# Mutating an antibody Fv against an XRE family transcriptional regulator

Target, an XRE family transcriptional regulator from Selenomonadaceae: MSINIHLLRSCMTYNSLTEEDVRKAIGMDKATFSTRMKDGDFTISQIHKMMRYIPLALEDVCSIFFSDDWGEYK

Starting Fv: VH: QVQLQQWGAGLLKPSETLSLTCGVYGETYRVLPWSWVRQPPGKRLEWIGEIDLFGFTDYHPSLKSRVTISLDMSKNQFSLNLTSVTAADTAVYFCARLVVVIKNSDNPWGQGTLVTVSS VL: DIQMTQSPSFVSASVGDRVTITCRASQGSDAFFAWYQQKPGKAPKLVIYAGKRLESGVPSRFSGSGSGTEFTLTISSLQPEDFATYYCQHDAIGPSFGQGTKLEIK

The site included a hydrophobic patch (target M51, P55, L56, L58 and V61), the neighbouring H48, R52 and Y53, and a flank formed by L17, D21, K24 and A25. Numbering is sequential along each chain, and residues without a heavy-chain or light-chain label belong to the target. All structures and outcomes were computed from models of the interface, not measured.

## Mutant 1

Heavy-chain L to Y at position 53 was paired with light-chain D to P at position 91. The leucine had touched L58, and the aspartate had formed a salt bridge with R52. The mutant ranked lower than the start. Tyrosine still met L58, but proline offered R52 only a backbone hydrogen bond, so the lost charge pairing was the likely cost.

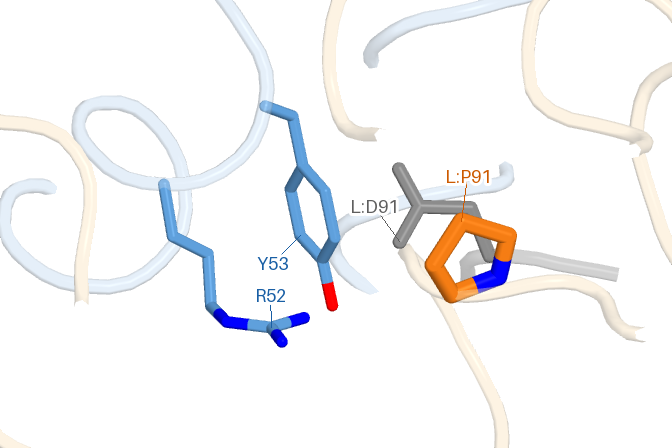
Light-chain D to P at position 91 near R52 and Y53, with the old side chain gray, the new one orange and target residues blue. Dashes in these pictures mark polar contacts in a single prediction; the text goes by what most predictions agree on, which may be fewer bonds.

## Mutant 2

Heavy-chain Y to H at position 29 changed a residue that grazed A57 and L58. It was predicted to be neutral and was not kept. Histidine also only skimmed the patch, suggesting a peripheral position.

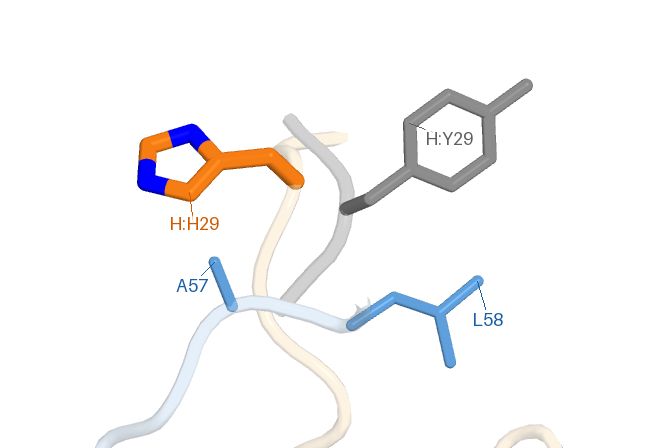
Heavy-chain Y to H at position 29, near A57 and L58.

## Mutant 3

Heavy-chain V to L at position 101 accompanied light-chain D to M at position 91. Valine had rested on L17 and P55, while aspartate paired with R52. The combination was expected to reduce affinity. Both new side chains reached Y53, but this packing apparently could not replace the salt bridge.

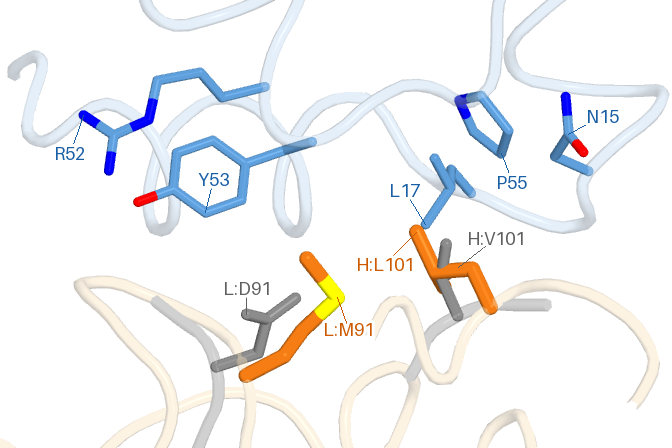
Heavy-chain V to L at position 101 and light-chain D to M at position 91, with L17, R52, Y53 and P55.

## Mutant 4

The heavy chain received Y to S at position 29, on the fringe of A57 and L58, and F to M at position 56, against H48. The ranking hardly moved, and the starting design stayed. Both replacements preserved those contacts, which probably explained the tolerance.

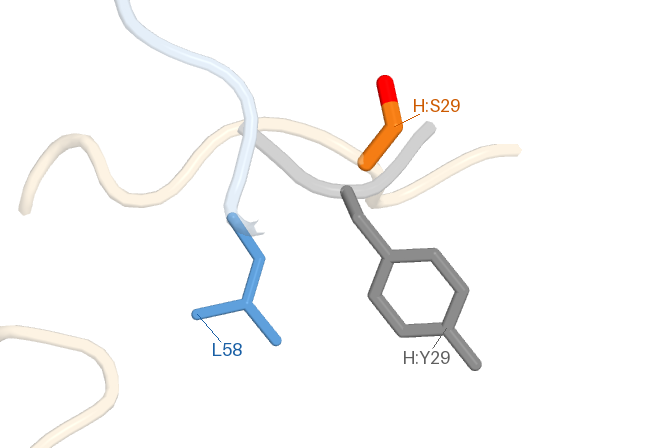
Heavy-chain Y to S at position 29, near L58.

## Mutant 5

Heavy-chain F to Y at position 56 came with light-chain I to L at position 93. Phenylalanine had leaned on H48, and the isoleucine backbone had hydrogen-bonded to Y53. This mutant ranked higher and became the best design so far. Both contacts survived, and leucine added a main-chain hydrogen bond with A25. Heavy-chain F54 also reached H48, and heavy-chain K103 bonded to the Y14 backbone. These additions plausibly helped, though neither mutation could be credited alone.

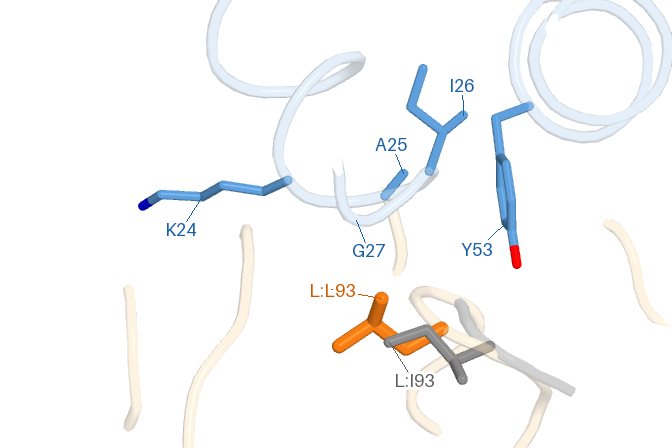
Light-chain I to L at position 93, with A25, I26 and Y53.

## Mutant 6

Heavy-chain D to Y at position 52 replaced a hydrogen-bond partner of H48. The change was predicted to be deleterious. Tyrosine lay against H48 and R52 without that bond, and heavy-chain F54 lost H48 and L58, suggesting crowding by the larger ring.

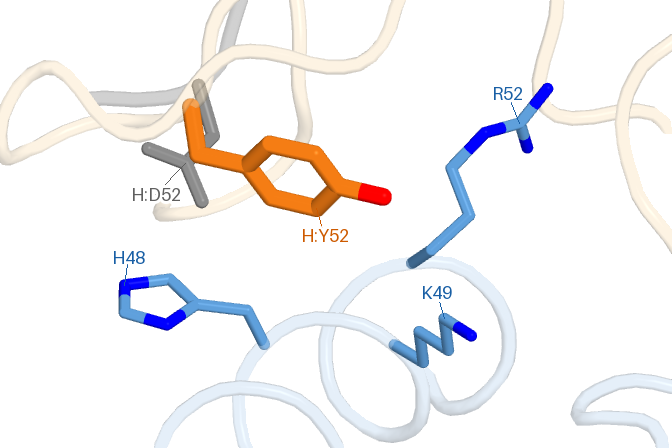
Heavy-chain D to Y at position 52, with H48, K49 and R52.

## Mutant 7

Heavy-chain P to Y at position 33 was combined with light-chain G to F at position 94. Proline had contacted R52, and the glycine backbone had bonded to Y53. Predicted affinity was essentially unchanged, and neither mutation was kept. Tyrosine added a hydrogen bond to the R52 backbone while phenylalanine merely brushed Y53, so gains and losses may have cancelled.

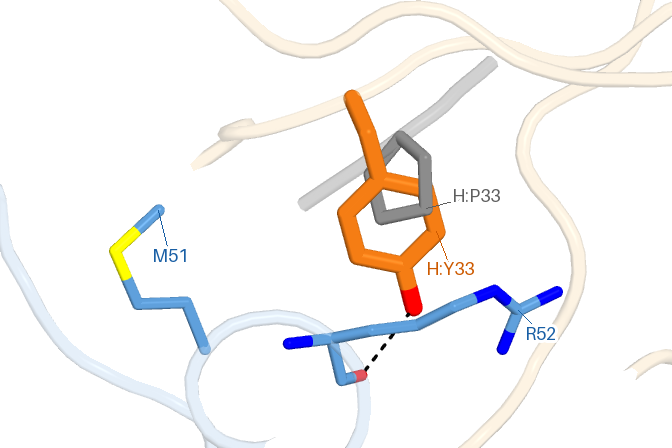
Heavy-chain P to Y at position 33, beside M51 and R52.

## Mutant 8

Light-chain P to Y at position 95 altered a residue in faint contact with R52. The mutant ranked far lower. Tyrosine packed against R52 and hydrogen-bonded to it, but light-chain D91 lost its salt bridge. The ring probably disrupted a more valuable interaction than it supplied.

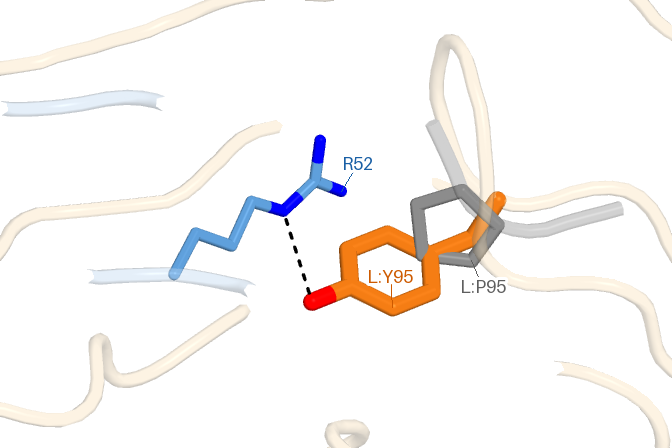
Light-chain P to Y at position 95, beside R52.

## Mutant 9

Heavy-chain D to N at position 52 changed the residue hydrogen-bonded to H48. It was expected to enhance affinity and was carried forward. Asparagine kept the bond, and no new contact explained the gain. A neutral amide may be cheaper to bury than a carboxylate, while fitting where tyrosine did not.

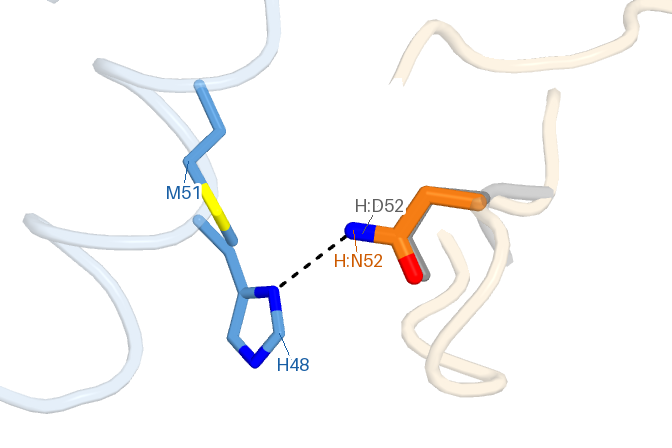
Heavy-chain D to N at position 52, with H48 and M51.

## Mutant 10

Heavy-chain E to W at position 50 accompanied light-chain A to L at position 92. Glutamate had formed a salt bridge with R52, and alanine had touched A25. The pair ranked lower than the best design so far. Tryptophan still contacted R52 and leucine extended to K24, but losing one of the arginine's acidic partners probably outweighed that packing.

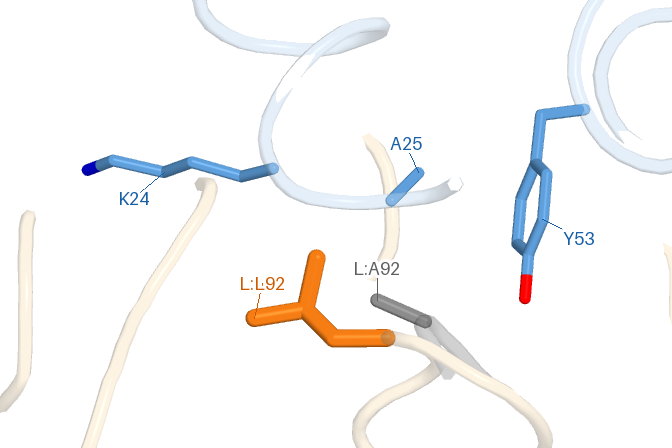
Light-chain A to L at position 92, with K24, A25 and Y53.

## Mutant 11

Heavy-chain R to W at position 30 replaced a residue that scarcely reached P55. The prediction was neutral, so arginine stayed. Tryptophan settled against P55, but extra packing at this edge seemed to be worth little.

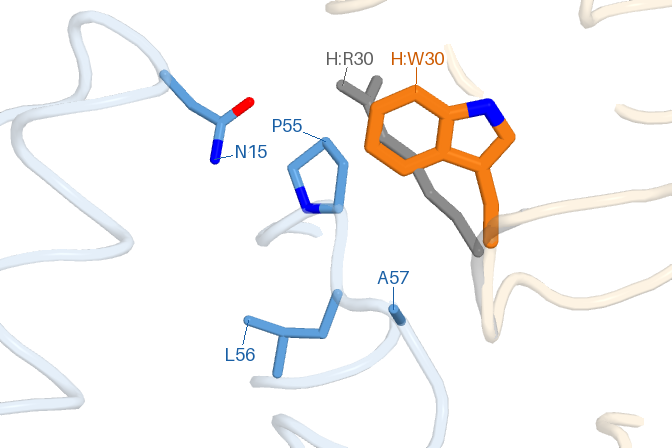
Heavy-chain R to W at position 30, with N15, P55, L56 and A57.

## Mutant 12

Light-chain L to Y at position 93 changed a residue whose backbone bonded to A25 and Y53. It was expected to reduce affinity. Tyrosine kept both bonds and reached I26 and G27, but light-chain A92 lost A25 and heavy-chain I102 lost P55. Accommodating the ring may have shifted the surrounding loops.

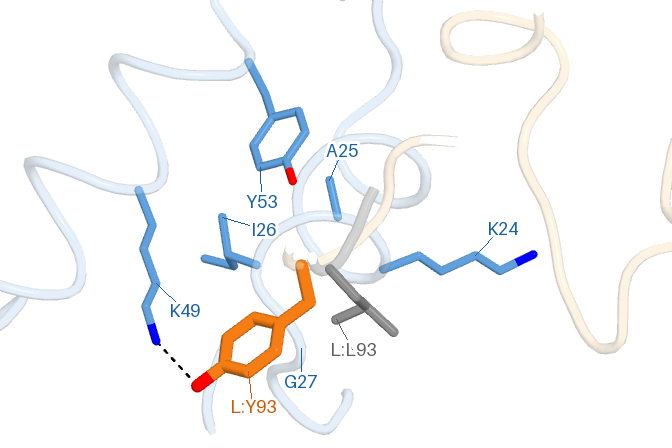
Light-chain L to Y at position 93, with A25, I26, G27 and Y53.

## Mutant 13

The heavy chain received P to Q at position 33 and N to Y at position 52. Proline had rested on R52, and asparagine had bonded to H48. The pair was predicted to be strongly deleterious. Glutamine hardly met R52, tyrosine traded the hydrogen bond for packing on H48 and R52, and heavy-chain V31 lost L58 and V61. Bulk probably interfered as in mutant 6, perhaps compounded by removing the proline.

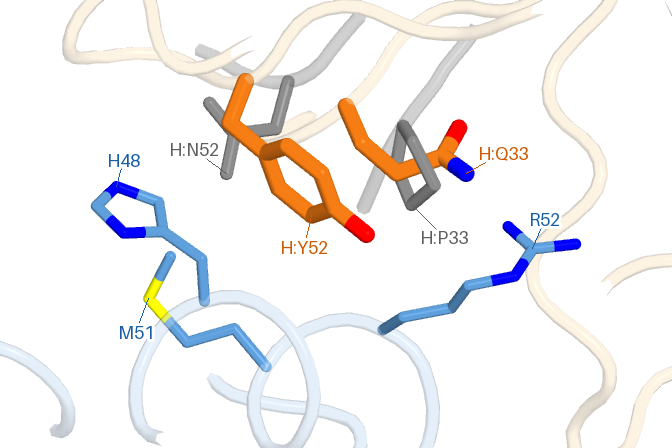
Heavy-chain N to Y at position 52 and P to Q at position 33, with H48, M51 and R52.

## Mutant 14

The light chain received A to V at position 31 and L to I at position 93. Alanine had grazed L17 and D21, and the leucine backbone had bonded to A25 and Y53. The mutant ranked about level and was set aside. Valine packed more fully on L17 and D21, while isoleucine kept both bonds, suggesting that either isomer could support them.

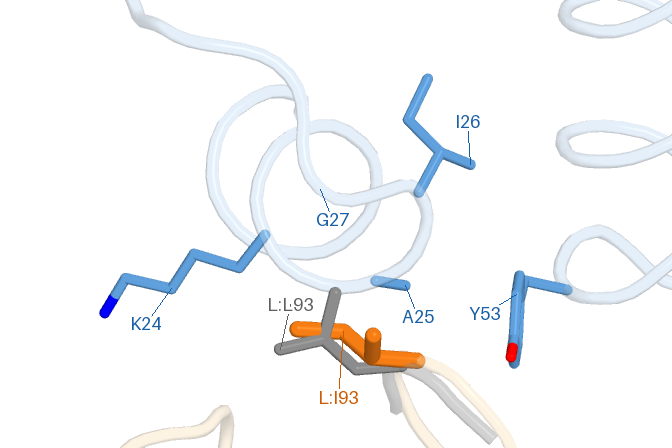
Light-chain L to I at position 93, with A25, I26 and Y53.

## Mutant 15

Heavy-chain V to T at position 101 and I to P at position 102 changed two residues lying against P55. Together they were predicted to be beneficial and entered the best design so far. Threonine stayed on P55, while proline met S16 and L17. Heavy-chain K103 gained contact with N15 and a bond to the Y14 backbone, and heavy-chain V99 reached R52. The pair may have reshaped CDR-H3 to cover more of the target.

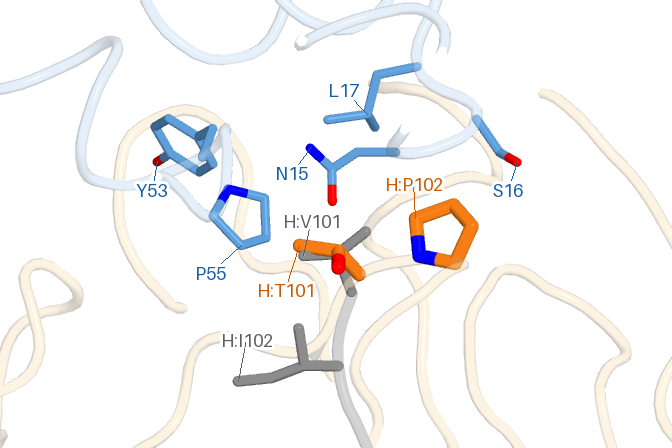
Heavy-chain V to T at position 101 and I to P at position 102, with N15, S16, L17 and P55.

## Mutant 16

Heavy-chain R to T at position 30 came with light-chain A to I at position 92. Arginine had lacked a consistent contact, and alanine had touched A25. Affinity was expected to stay similar, and neither mutation was retained. Threonine reached P55 and isoleucine added K24, apparently peripheral gains. This tolerance of bulk also pointed to the glutamate as the costlier loss in mutant 10.

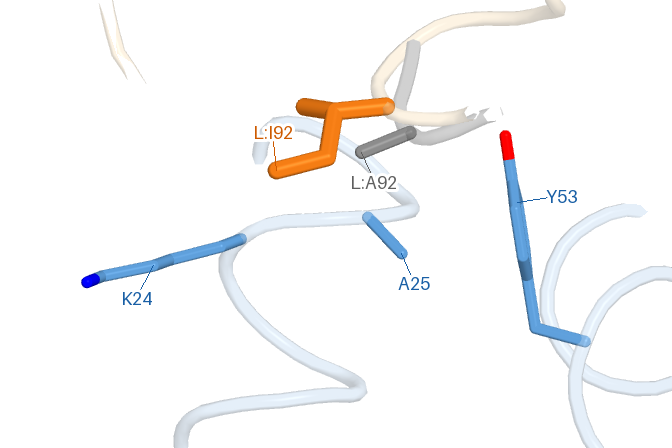
Light-chain A to I at position 92, with K24, A25 and Y53.

## Mutant 17

Heavy-chain R to T at position 30 was paired with heavy-chain N to Y at position 104. Arginine had no stable partner, and asparagine had skimmed P55. The pair was predicted to be neutral and was not adopted. Threonine made no lasting contact, and tyrosine packed against P55, where more coverage again seemed to add little.

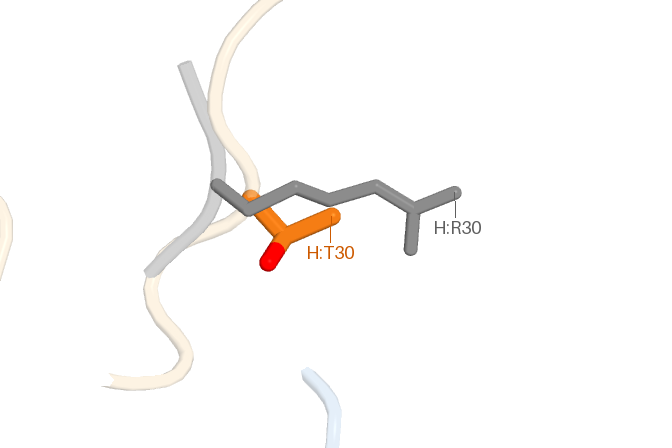
Heavy-chain R to T at position 30, with no target residue near enough to draw.

## Mutant 18

Heavy-chain F to H at position 54 replaced a ring nestled among H48, M51, L58 and V61. The mutant ranked lower. Histidine retained only H48, probably because its smaller, more polar ring suited the hydrophobic patch poorly.

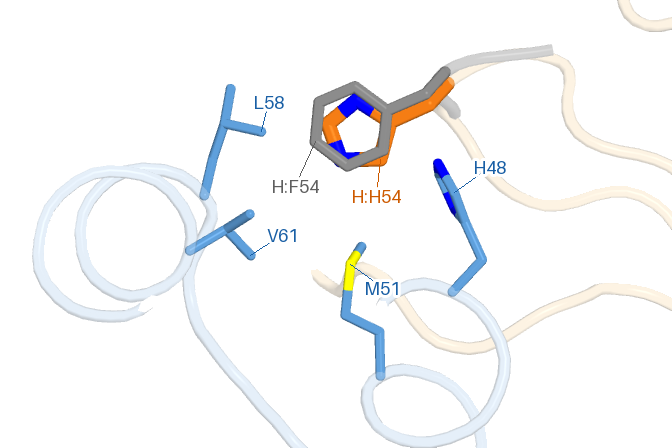
Heavy-chain F to H at position 54, with H48, M51, L58 and V61.

## Final design and target preferences

Mutant 15 was the best design overall: VH: QVQLQQWGAGLLKPSETLSLTCGVYGETYRVLPWSWVRQPPGKRLEWIGEINLFGYTDYHPSLKSRVTISLDMSKNQFSLNLTSVTAADTAVYFCARLVVTPKNSDNPWGQGTLVTVSS VL: DIQMTQSPSFVSASVGDRVTITCRASQGSDAFFAWYQQKPGKAPKLVIYAGKRLESGVPSRFSGSGSGTEFTLTISSLQPEDFATYYCQHDALGPSFGQGTKLEIK

It carried heavy-chain N52, Y56, T101 and P102 and light-chain L93. It ranked far higher than the start, and its interface was predicted with confidence.

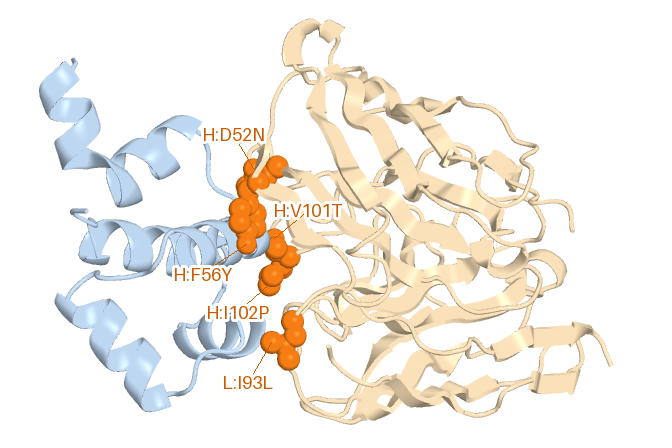
The final complex, with the target pale blue, the binder pale orange and side chains that differ from the start as orange spheres.

The predictions favored two acidic partners for target R52, heavy-chain E50 and light-chain D91, and every mutant that lost either salt bridge ranked lower. They also favored a hydrophobic ring at heavy-chain position 54 over M51, L58 and V61. Target H48 was best served by a small, neutral hydrogen-bonding side chain at heavy-chain position 52, alongside heavy-chain Y56, which also bonded to S45 in the final model.

Around this core, the models preferred heavy-chain T101 and P102 as a pair, with their loop spanning P55 and the stretch from Y14 to L17. Leucine or isoleucine suited light-chain position 93, whose backbone bonded to A25 and Y53. Light-chain F32 covered L17, D21, A25 and Y53 but was never varied.

Extra packing around P55 or K24 brought little predicted benefit. The changes to avoid were removing either acid beside R52, putting histidine at heavy-chain position 54, and introducing a bulky tyrosine at heavy-chain position 52 or light-chain positions 93 and 95.